# Antibody Fv edits against a Levilactobacillus helix-turn-helix regulator

The target was a helix-turn-helix transcriptional regulator from Levilactobacillus, possibly a single domain of it.

Target sequence (residues written without a prefix): MVRKGFPLNRDYVSKPGEILAESLAALGISPGELAHRTATSPDYVAAVLRGDAQITVAFAENLAGIIEMKPAFWLRLDKNYQYFRQHGREMPPHLKK

Starting Fv (heavy chain H: and light chain L:, each numbered sequentially): VH: DVQLKQSGPGLVQPSQSLSITCTVSGFSLTSYGIHWVRQSPGKGLEWLGVILINGNTRYNAAFISRLTISKDNSKSQVFFKMNSLQANDTGIYYCGREGTVFALAYWGQGTSVTVSS VL: DIQMTQTTSSLSASLGDRVTISCRASQDVAGWLNWYQQKPDGTVKLLIYYASRLQSGVPSRFSGSGSGTDYSLTISNLEQEDIATYFCQQTWYFPLTFGGGTKLEIK

The two are predicted to dock like this:
């Protein structure tokens, strides 16, 4: 069902950290193993999983070797999420380019 | 409601195999991994392994040579088999479902296992 | 493997007290630390995940804190139903490992 007006856009924007965590659980990969395999600091990986850090191009590229998702998937998901965190609303279409 | 119910024999002779069935309800085995943990007087809580949603497994290296975890998604059952039991394998064996990455949000009631000396 | 240490194995407190249970990891676990409650009848319940996030259905008098290698579970306003053994667990690296437990009793 599509809710007219407000809920076509939502209070829920997909959280990259939650999608990543679900992917790790499905693959049986621990967060520490992810940090090692992506050559990424443990604190950064933890922050991404919590939703507290931006996903860098380098990290998104390293994820593609582990999780079968293109880097653009993670970067777009994160761009939308970070906008929502900053403004409390979904990114308008004209800013998505 | 999410439930994990365990069955299997509690008394095992040395060198024999232990088999425990974890029957789940309230969720699908295609959506959540199932972990196995034991509790013993000598070693406390030990993680034994996990069967993932796709059926692949990871085992604690200390147990990998004698432990097999399998499942039947259509029956909502996870099977735990451990071979060559010794006295120090005496303890309580639990199955558990993930709530978030590897946090065990729901636990079975436990199966008490005694290996006679 | 990452060893998890709870140096206090047994703790006594009065109803209404604030108690703190400590857990130390042998290496940095980056906040990937859970707390479990095991009742005397053997039932186990997740209380806290990600070091400080409260599991759904768990009373707000439970809280978690810490970072790096040092973590704590705090129970404010202790109640009779809190008689249990409390375990920490790290999920940063496999094998997943647990602390030795802290048994909490009411005076």
């Amino acid at each position: 069902m599509v809710r007219k007006g407000f809920p076509l856009n939502r209070d829920y924007v997909s959280k990259p950290g939650e999608i990543l965590a679900e992917s790790l659980a499905a693959l049986g990969i621990s967060p520490g193993e992810l940090a090692h395999r992506t050559a990424t600091s443990p604190d950064y990986v933890a922050a991404v999983l919590r939703g507290d850090a931006q996903i860098t191009v380098a990290f998104a590229e390293n994820l593609a070797g582990i999780i079968e998702m293109k880097p653009a998937f993670w970067l777009r998901l994160d761009k939308n999420y970070q906008y929502f965190r900053q403004h409390g609303r979904e990114m308008p279409p004209h800013l998505k380019k | 409601d999410v439930q994990l119910k365990q069955s299997g024999p509690g008394l095992v002779q040395p060198s024999q195999s232990l088999s425990i069935t974890c029957t789940v309800s309230g969720f699908s085995l295609t959506s959540y991994g199932i972990h196995w943990v034991r509790q013993s007087p000598g070693k406390g809580l030990e993680w034994l392994g996990v069967i993932l949603i796709n059926g692949n497994t990871r085992y604690n290296a200390a147990f990998i040579s004698r432990l097999t975890i399998s499942k039947d998604n259509s029956k909502s059952q996870v099977f735990f088999k451990m071979n060559s039991l010794q006295a120090n394998d005496t303890g309580i064996y639990y199955c558990g479902r993930e709530g978030t990455v590897f946090a065990l949000a729901y636990w079975g009631q436990g199966t008490s296992v005694t290996v006679s000396s | 493997d990452i060893q998890m240490t709870q140096t206090t194995s047994s703790l006594s407190a009065s109803l209404g007290d604030r108690v703190t249970i400590s857990c130390r990891a042998s290496q940095d676990v980056a906040g990937w630390l859970n707390w479990y409650q095991q009742k005397p009848d053997g039932t186990v319940k997740l209380l806290i995940y990600y070091a400080s996030r409260l599991q759904s259905g768990v009373p707000s008098r439970f809280s978690g804190s810490g970072s790096g290698t040092d973590y704590s579970l705090t129970i404010s306003n202790l109640e009779q139903e809190d008689i249990a053994t409390y375990f920490c667990q790290q999920t940063w690296y496999f094998p997943l490992t647990f602390g030795g437990g802290t048994k909490l009793e009411i005076k």

All structures and effects reported here come from computational prediction, not measurement, and real binding may differ.

## Heavy-chain contacts around Gly28

The first candidate, H:Phe102Val, was predicted to destabilize the complex severely. In the starting design, this CDR-H3 phenylalanine lay against Ala25 in a target helix and against Ile29 and Ser30 in the loop that follows. With valine, the Fv could not be placed reliably on the target. Valine is also hydrophobic, but its short, branched side chain probably could not cover the same surface as a flat ring.

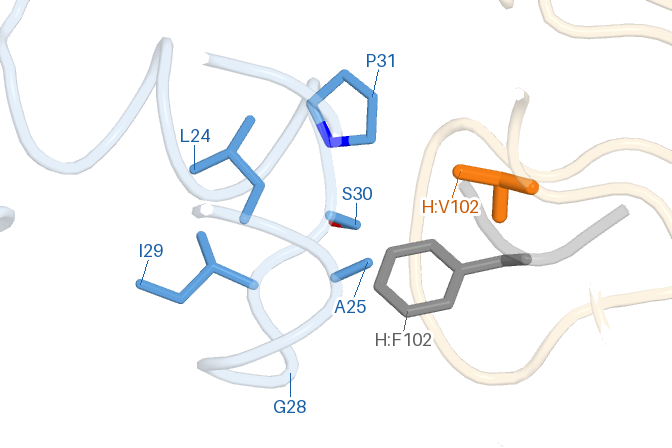
H:Phe102Val near Ala25, Ile29 and Ser30, with the old side chain in gray, the new one in orange and target residues in blue. These views use one predicted model apiece and draw its polar contacts as dashes; the text counts only contacts that most of the models share.

H:Leu52Gly gave a large predicted loss. The CDR-H2 leucine had rested on Gly28, and without it the binding orientation became uncertain. A target glycine leaves its backbone open to close approach, so the binder has to supply the bulk for such a contact. A second glycine presumably left a gap, and may also have loosened the CDR.

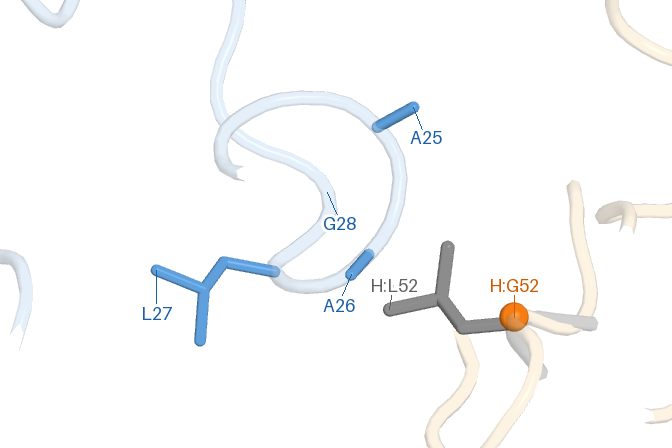
H:Leu52Gly overlaid on the earlier pose, beside target residues Ala25 to Gly28.

H:Phe102Ser came out far behind the starting design in the prediction. The ring's contacts with Ala25, Ile29 and Ser30 gave way to no well-defined arrangement. Serine is small and polar, and it likely left this largely nonpolar patch uncovered.

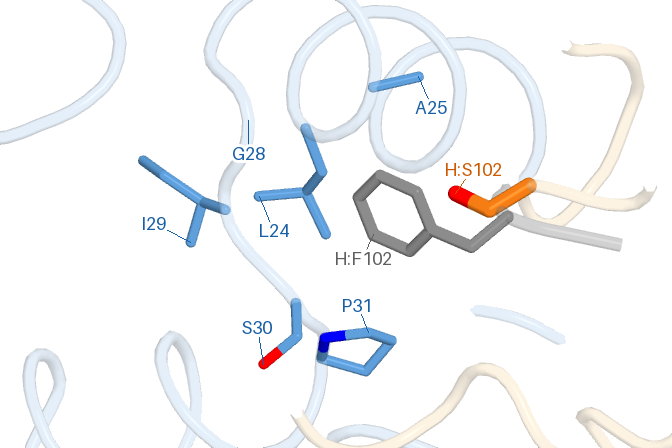
H:Phe102Ser with Ala25, Ile29, Ser30 and neighboring target residues.

With H:Phe102Trp, predicted affinity was essentially unchanged. The indole kept the contacts with Ala25, Ile29 and Ser30 and added Gly28, while elsewhere L:Tyr93 lost its hydrogen bond to the Gly32 backbone. The site thus seemed to accept a larger aromatic ring without rewarding it, and phenylalanine was retained.

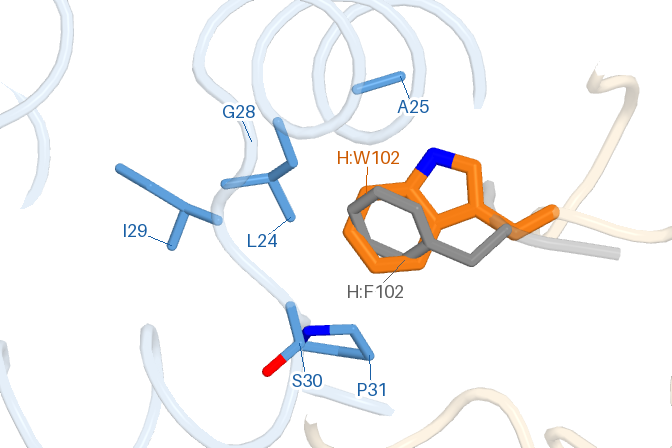
H:Phe102Trp alongside Ala25, Gly28, Ile29 and Ser30.

The modelled interface deteriorated sharply with H:Arg58Tyr + L:Arg53Met. H:Arg58, in CDR-H2, had formed a salt bridge with Glu33 and a hydrogen bond to the Gly28 backbone, whereas L:Arg53, in CDR-L2, had only grazed Arg50. The candidate yielded no trustworthy pose. Tyrosine cannot form a salt bridge, which made the heavy-chain edit the likelier cause, but neither edit was tested alone.

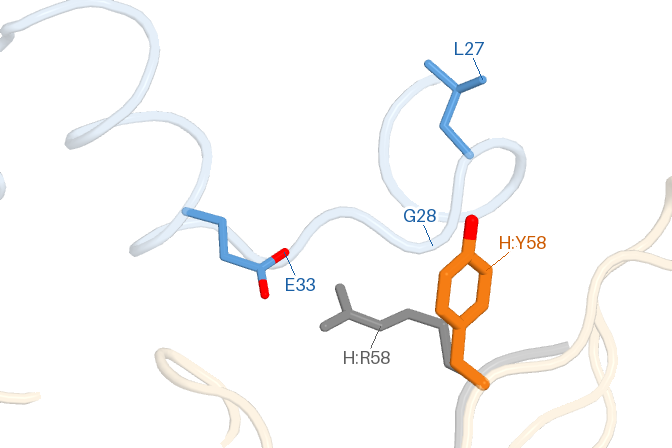
H:Arg58Tyr overlaid on the earlier pose, near Leu27, Gly28 and Glu33.

Predicted affinity decreased steeply with H:Leu52Glu. As with glycine, the contact with Gly28 was replaced by no dependable placement of the Fv. Glutamate offers bulk, but its carboxylate is costly to remove from water and pairs poorly with backbone carbonyls. Together, the two replacements suggested that this position needed a side chain that was both substantial and nonpolar.

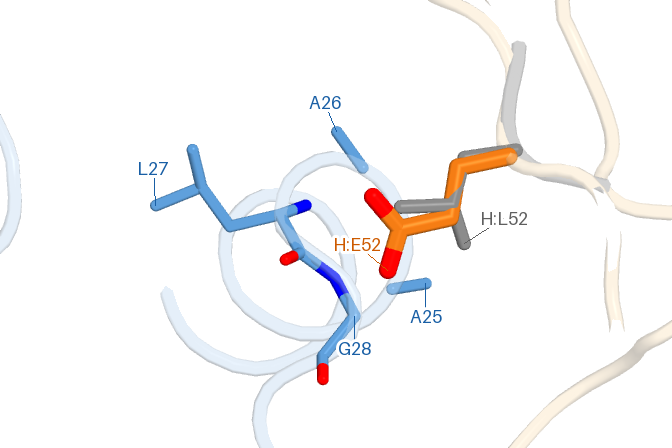
H:Leu52Glu overlaid on the earlier pose, next to Ala26, Leu27 and Gly28.

## The CDR-H3 residues flanking H:Phe102

H:Ala103Ser was predicted to stabilize the complex, and this candidate replaced the starting Fv as the best design so far. Neither alanine nor serine made a consistent contact with the target, so the contacts did not explain the result. The added hydroxyl might have influenced the shape of CDR-H3, though this was only a conjecture.

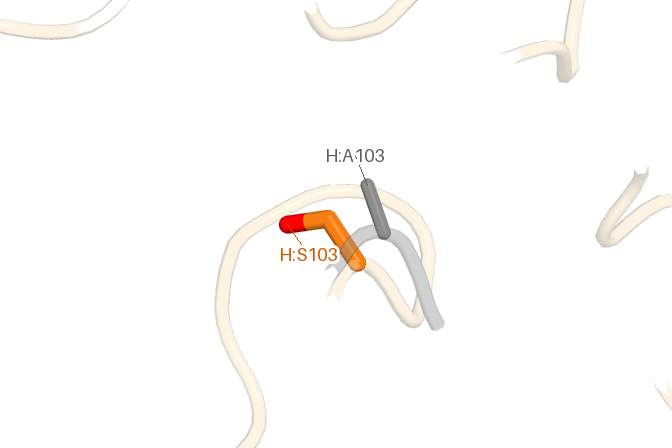
H:Ala103Ser, with no target residue close enough to be drawn.

H:Val101Leu, added to that design, came out level in the prediction. Valine had made no persistent contact, and the longer leucine only brushed Ala21. Elsewhere, H:Phe102 gained contact with Ser30, L:Trp92 met Ala35, and L:Tyr50 formed a hydrogen bond with Arg50. These additions brought no net benefit, and the best design so far kept its valine.

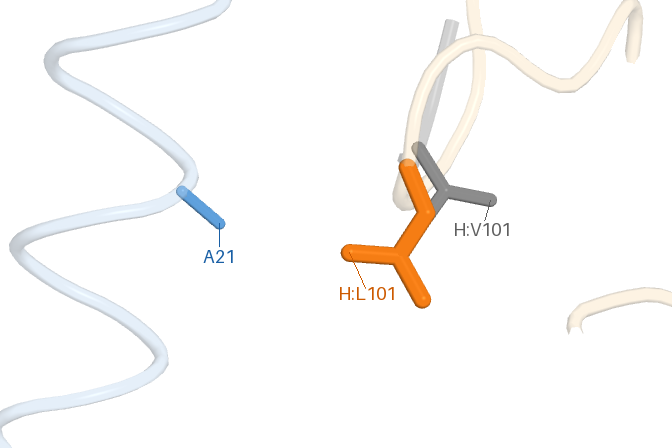
H:Val101Leu near Ala21.

## CDR-L1 and CDR-L3

A predicted gain came from L:Trp32Met, which joined H:Ala103Ser in the best design so far. The CDR-L1 tryptophan had lain against Pro31 and Leu49, and methionine kept both contacts while also reaching Ala46. In the heavy chain, H:Val101 now touched Pro31, and H:Phe102 picked up Gly28 and Ser30. A slender, flexible side chain may have fitted this nonpolar surface between helices better than a rigid indole, allowing CDR-H3 to settle closer.

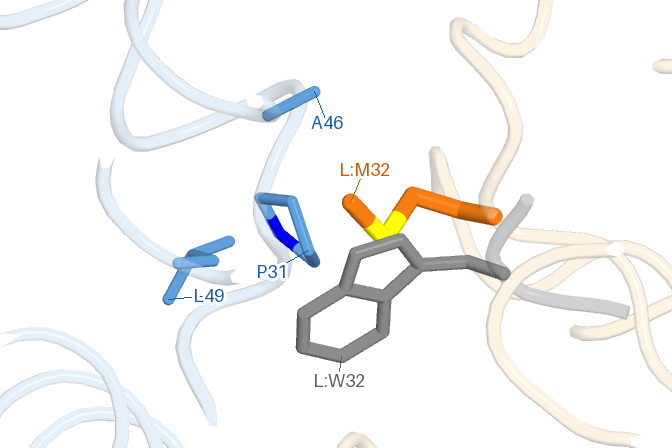
L:Trp32Met among Pro31, Ala46 and Leu49.

L:Phe94Leu was predicted to destabilize the complex and was not kept. The CDR-L3 phenylalanine had rested on Ser30, whereas leucine made only glancing contact with Gly28 and Ser30. Its neighbor L:Tyr93 also lost contact with Glu33. As at H:Phe102, an aromatic face appeared to suit this loop of small residues better than a branched aliphatic group.

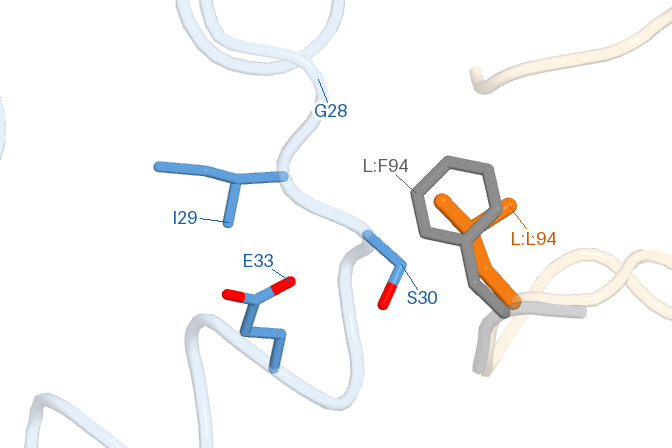
L:Phe94Leu beside Gly28, Ile29, Ser30 and Glu33.

The candidate with L:Gly31Glu fell behind the best design so far in the prediction. The CDR-L1 glycine had no regular partner on the target. With glutamate, the Fv adopted a different pose, in which the new side chain only just reached Arg76, outside the original site. The charge may have been unwelcome near a CDR already close to Asp43, or the loop may have depended on glycine's flexibility, but the contacts did not settle this.

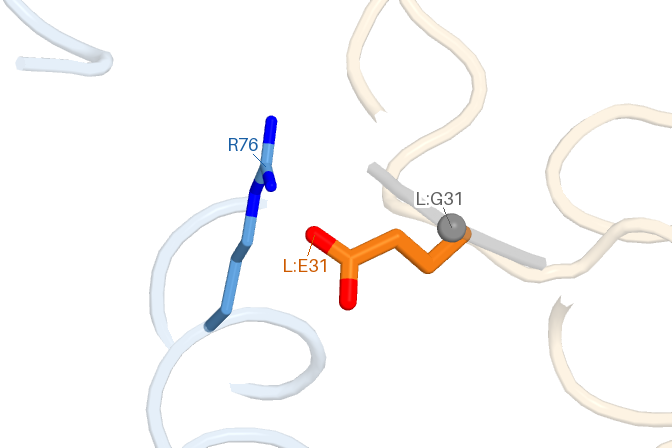
L:Gly31Glu near Arg76, with the earlier binder overlaid on this candidate's pose.

## CDR-H3 and the light chain around Pro31

H:Phe102Lys led to a large predicted loss. In the best design so far, the ring spanned Ala25, Gly28, Ile29, Ser30 and Pro31. The lysine candidate bound differently in the model, with the new side chain against Tyr12. Lysine has length but no flat face, and burying its charge on the original patch was probably unfavorable.

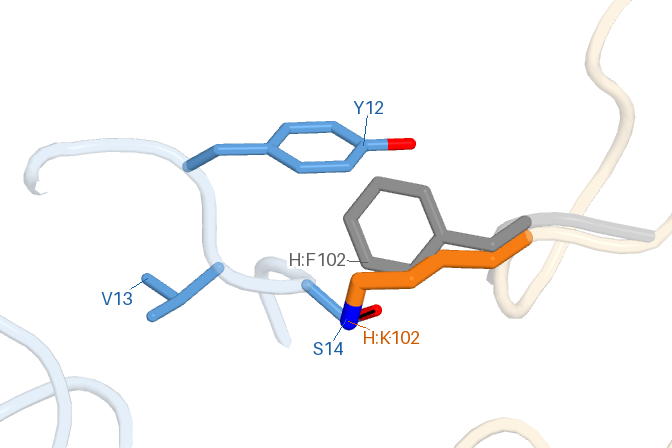
H:Phe102Lys near Tyr12, Val13 and Ser14, with the earlier binder overlaid on this candidate's pose.

The modelled interface improved with H:Val101Leu + L:Tyr93Asp, and both edits were carried forward. Valine had touched only Pro31, whereas leucine lay against Ala21, Leu24, Pro31 and Leu49, a nonpolar cluster well suited to it. In CDR-L3, aspartate exchanged tyrosine's packing on Gly32 and Glu33 for a hydrogen bond to Ser30. Serine hydroxyls are good donors to carboxylates. Meanwhile, H:Phe102 gave up its contacts with Ser30 and Pro31.

The gain could not be assigned to either edit. H:Val101Leu alone had been neutral, but in a design that still carried L:Trp32, and L:Tyr93Asp was never tested alone. The leucine's much fuller engagement here suggested that its fit depended on the surrounding residues.

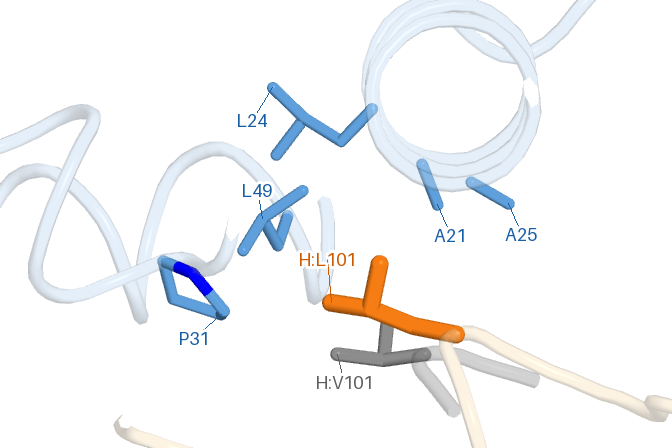
H:Val101Leu among Ala21, Leu24, Pro31 and Leu49.

Predicted affinity decreased with H:Leu101Arg + L:Arg53Lys, and neither edit was adopted. In place of leucine's packing in the nonpolar cluster, arginine merely skimmed Glu18 and Ala21. L:Arg53 had lain against Arg50 and hydrogen-bonded to its backbone despite their like charges, while lysine kept the positive charge and little of the contact. H:Phe102 also traded Gly28 for Pro31. Both edited positions lost interactions, so either could have contributed.

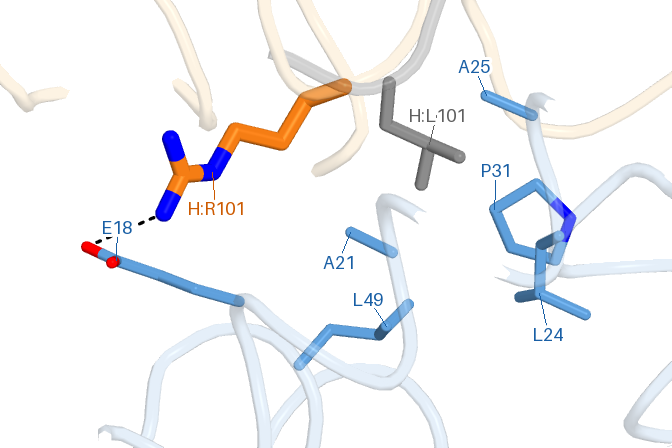
H:Leu101Arg with Glu18, Ala21, Leu24, Pro31 and Leu49.

H:Phe102Tyr made no appreciable difference to predicted affinity, so phenylalanine stayed. Tyrosine preserved the packing on Ala25, Gly28 and Ile29 and added hydrogen bonds to the backbone of Leu24 and Ile29. Those bonds may only have repaid the cost of taking the hydroxyl out of water. Like tryptophan, tyrosine supported the idea that the aromatic ring was what mattered here.

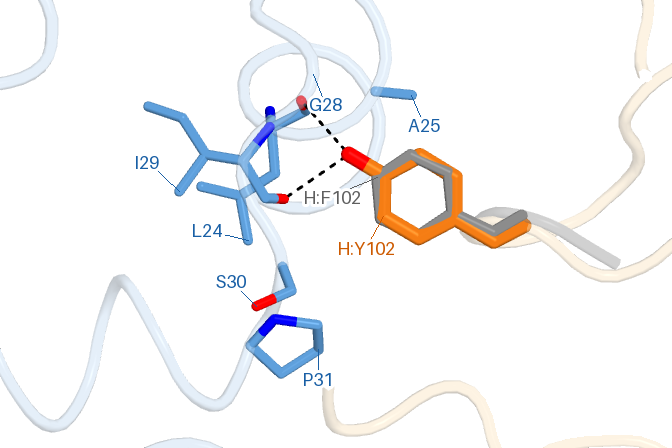
H:Phe102Tyr with Leu24, Ala25, Gly28 and Ile29.

L:Trp92Ile was predicted to destabilize the complex greatly. This CDR-L3 tryptophan had covered Pro31, Gly32, Ala35 and Pro42, while its backbone hydrogen-bonded to Ser30 and to the Gly32 backbone. With isoleucine, no convincing pose emerged. Although isoleucine has the same backbone groups, it probably could not span that surface, and the indole's packing may have been what held the hydrogen bonds in register.

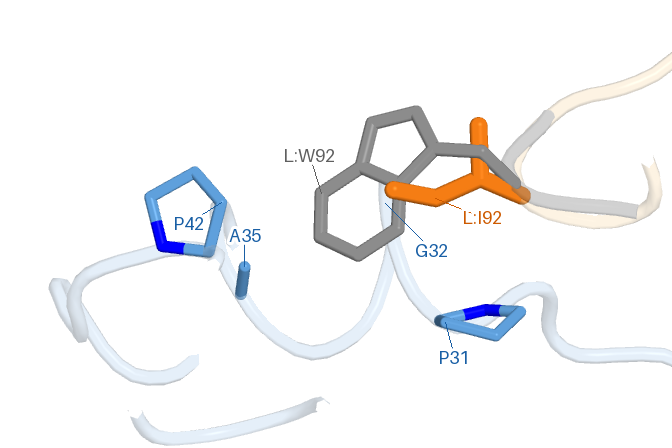
L:Trp92Ile overlaid on the earlier pose, near Pro31, Gly32, Ala35 and Pro42.

## The interface as a whole

The best design overall carried H:Val101Leu + H:Ala103Ser + L:Trp32Met + L:Tyr93Asp. It came out far ahead of the starting Fv in the prediction, and its interface was modelled with confidence.

Final Fv sequences: VH: DVQLKQSGPGLVQPSQSLSITCTVSGFSLTSYGIHWVRQSPGKGLEWLGVILINGNTRYNAAFISRLTISKDNSKSQVFFKMNSLQANDTGIYYCGREGTLFSLAYWGQGTSVTVSS VL: DIQMTQTTSSLSASLGDRVTISCRASQDVAGMLNWYQQKPDGTVKLLIYYASRLQSGVPSRFSGSGSGTDYSLTISNLEQEDIATYFCQQTWDFPLTFGGGTKLEIK

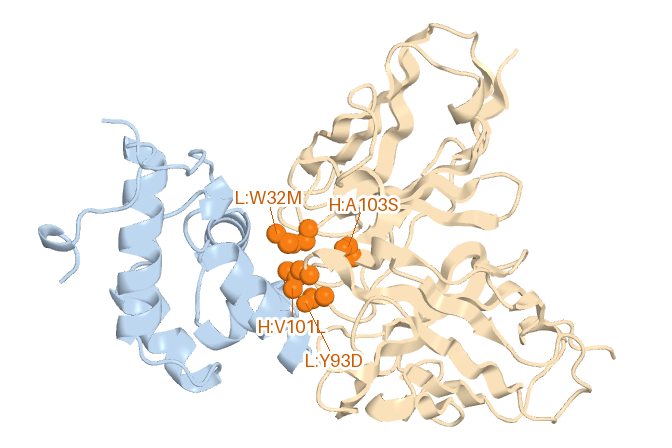
The whole final complex, with the target in pale blue, the binder in pale orange and the side chains that differ from the start as orange spheres.

The predictions favored a binder that covered the Gly28 to Ser30 loop and the adjoining helices with broad, mostly nonpolar side chains. Position H:102 called for an aromatic ring, with phenylalanine, tyrosine and tryptophan performing about equally. Tryptophan at L:92 and phenylalanine at L:94 each surpassed the aliphatic replacement tried, and leucine was preferred at H:52 over Gly28. On the surface around Pro31 and Leu49, the models instead favored flexible methionine at L:32, accompanied in the best design by leucine at H:101.

The favored polar contacts were H:Arg58 with Glu33 and the Gly28 backbone, L:Asp93 with Ser30, and L:Arg53 with the Arg50 backbone, although these positions were edited only in pairs. Serine at H:103 was favored without any steady target contact.

The predictions argued against small or charged residues at H:52 and H:102, branched aliphatic side chains in place of the rings at H:102, L:92 and L:94, and glutamate at L:31. More tentatively, they disfavored arginine at H:101 and removal of the positive charge at H:58.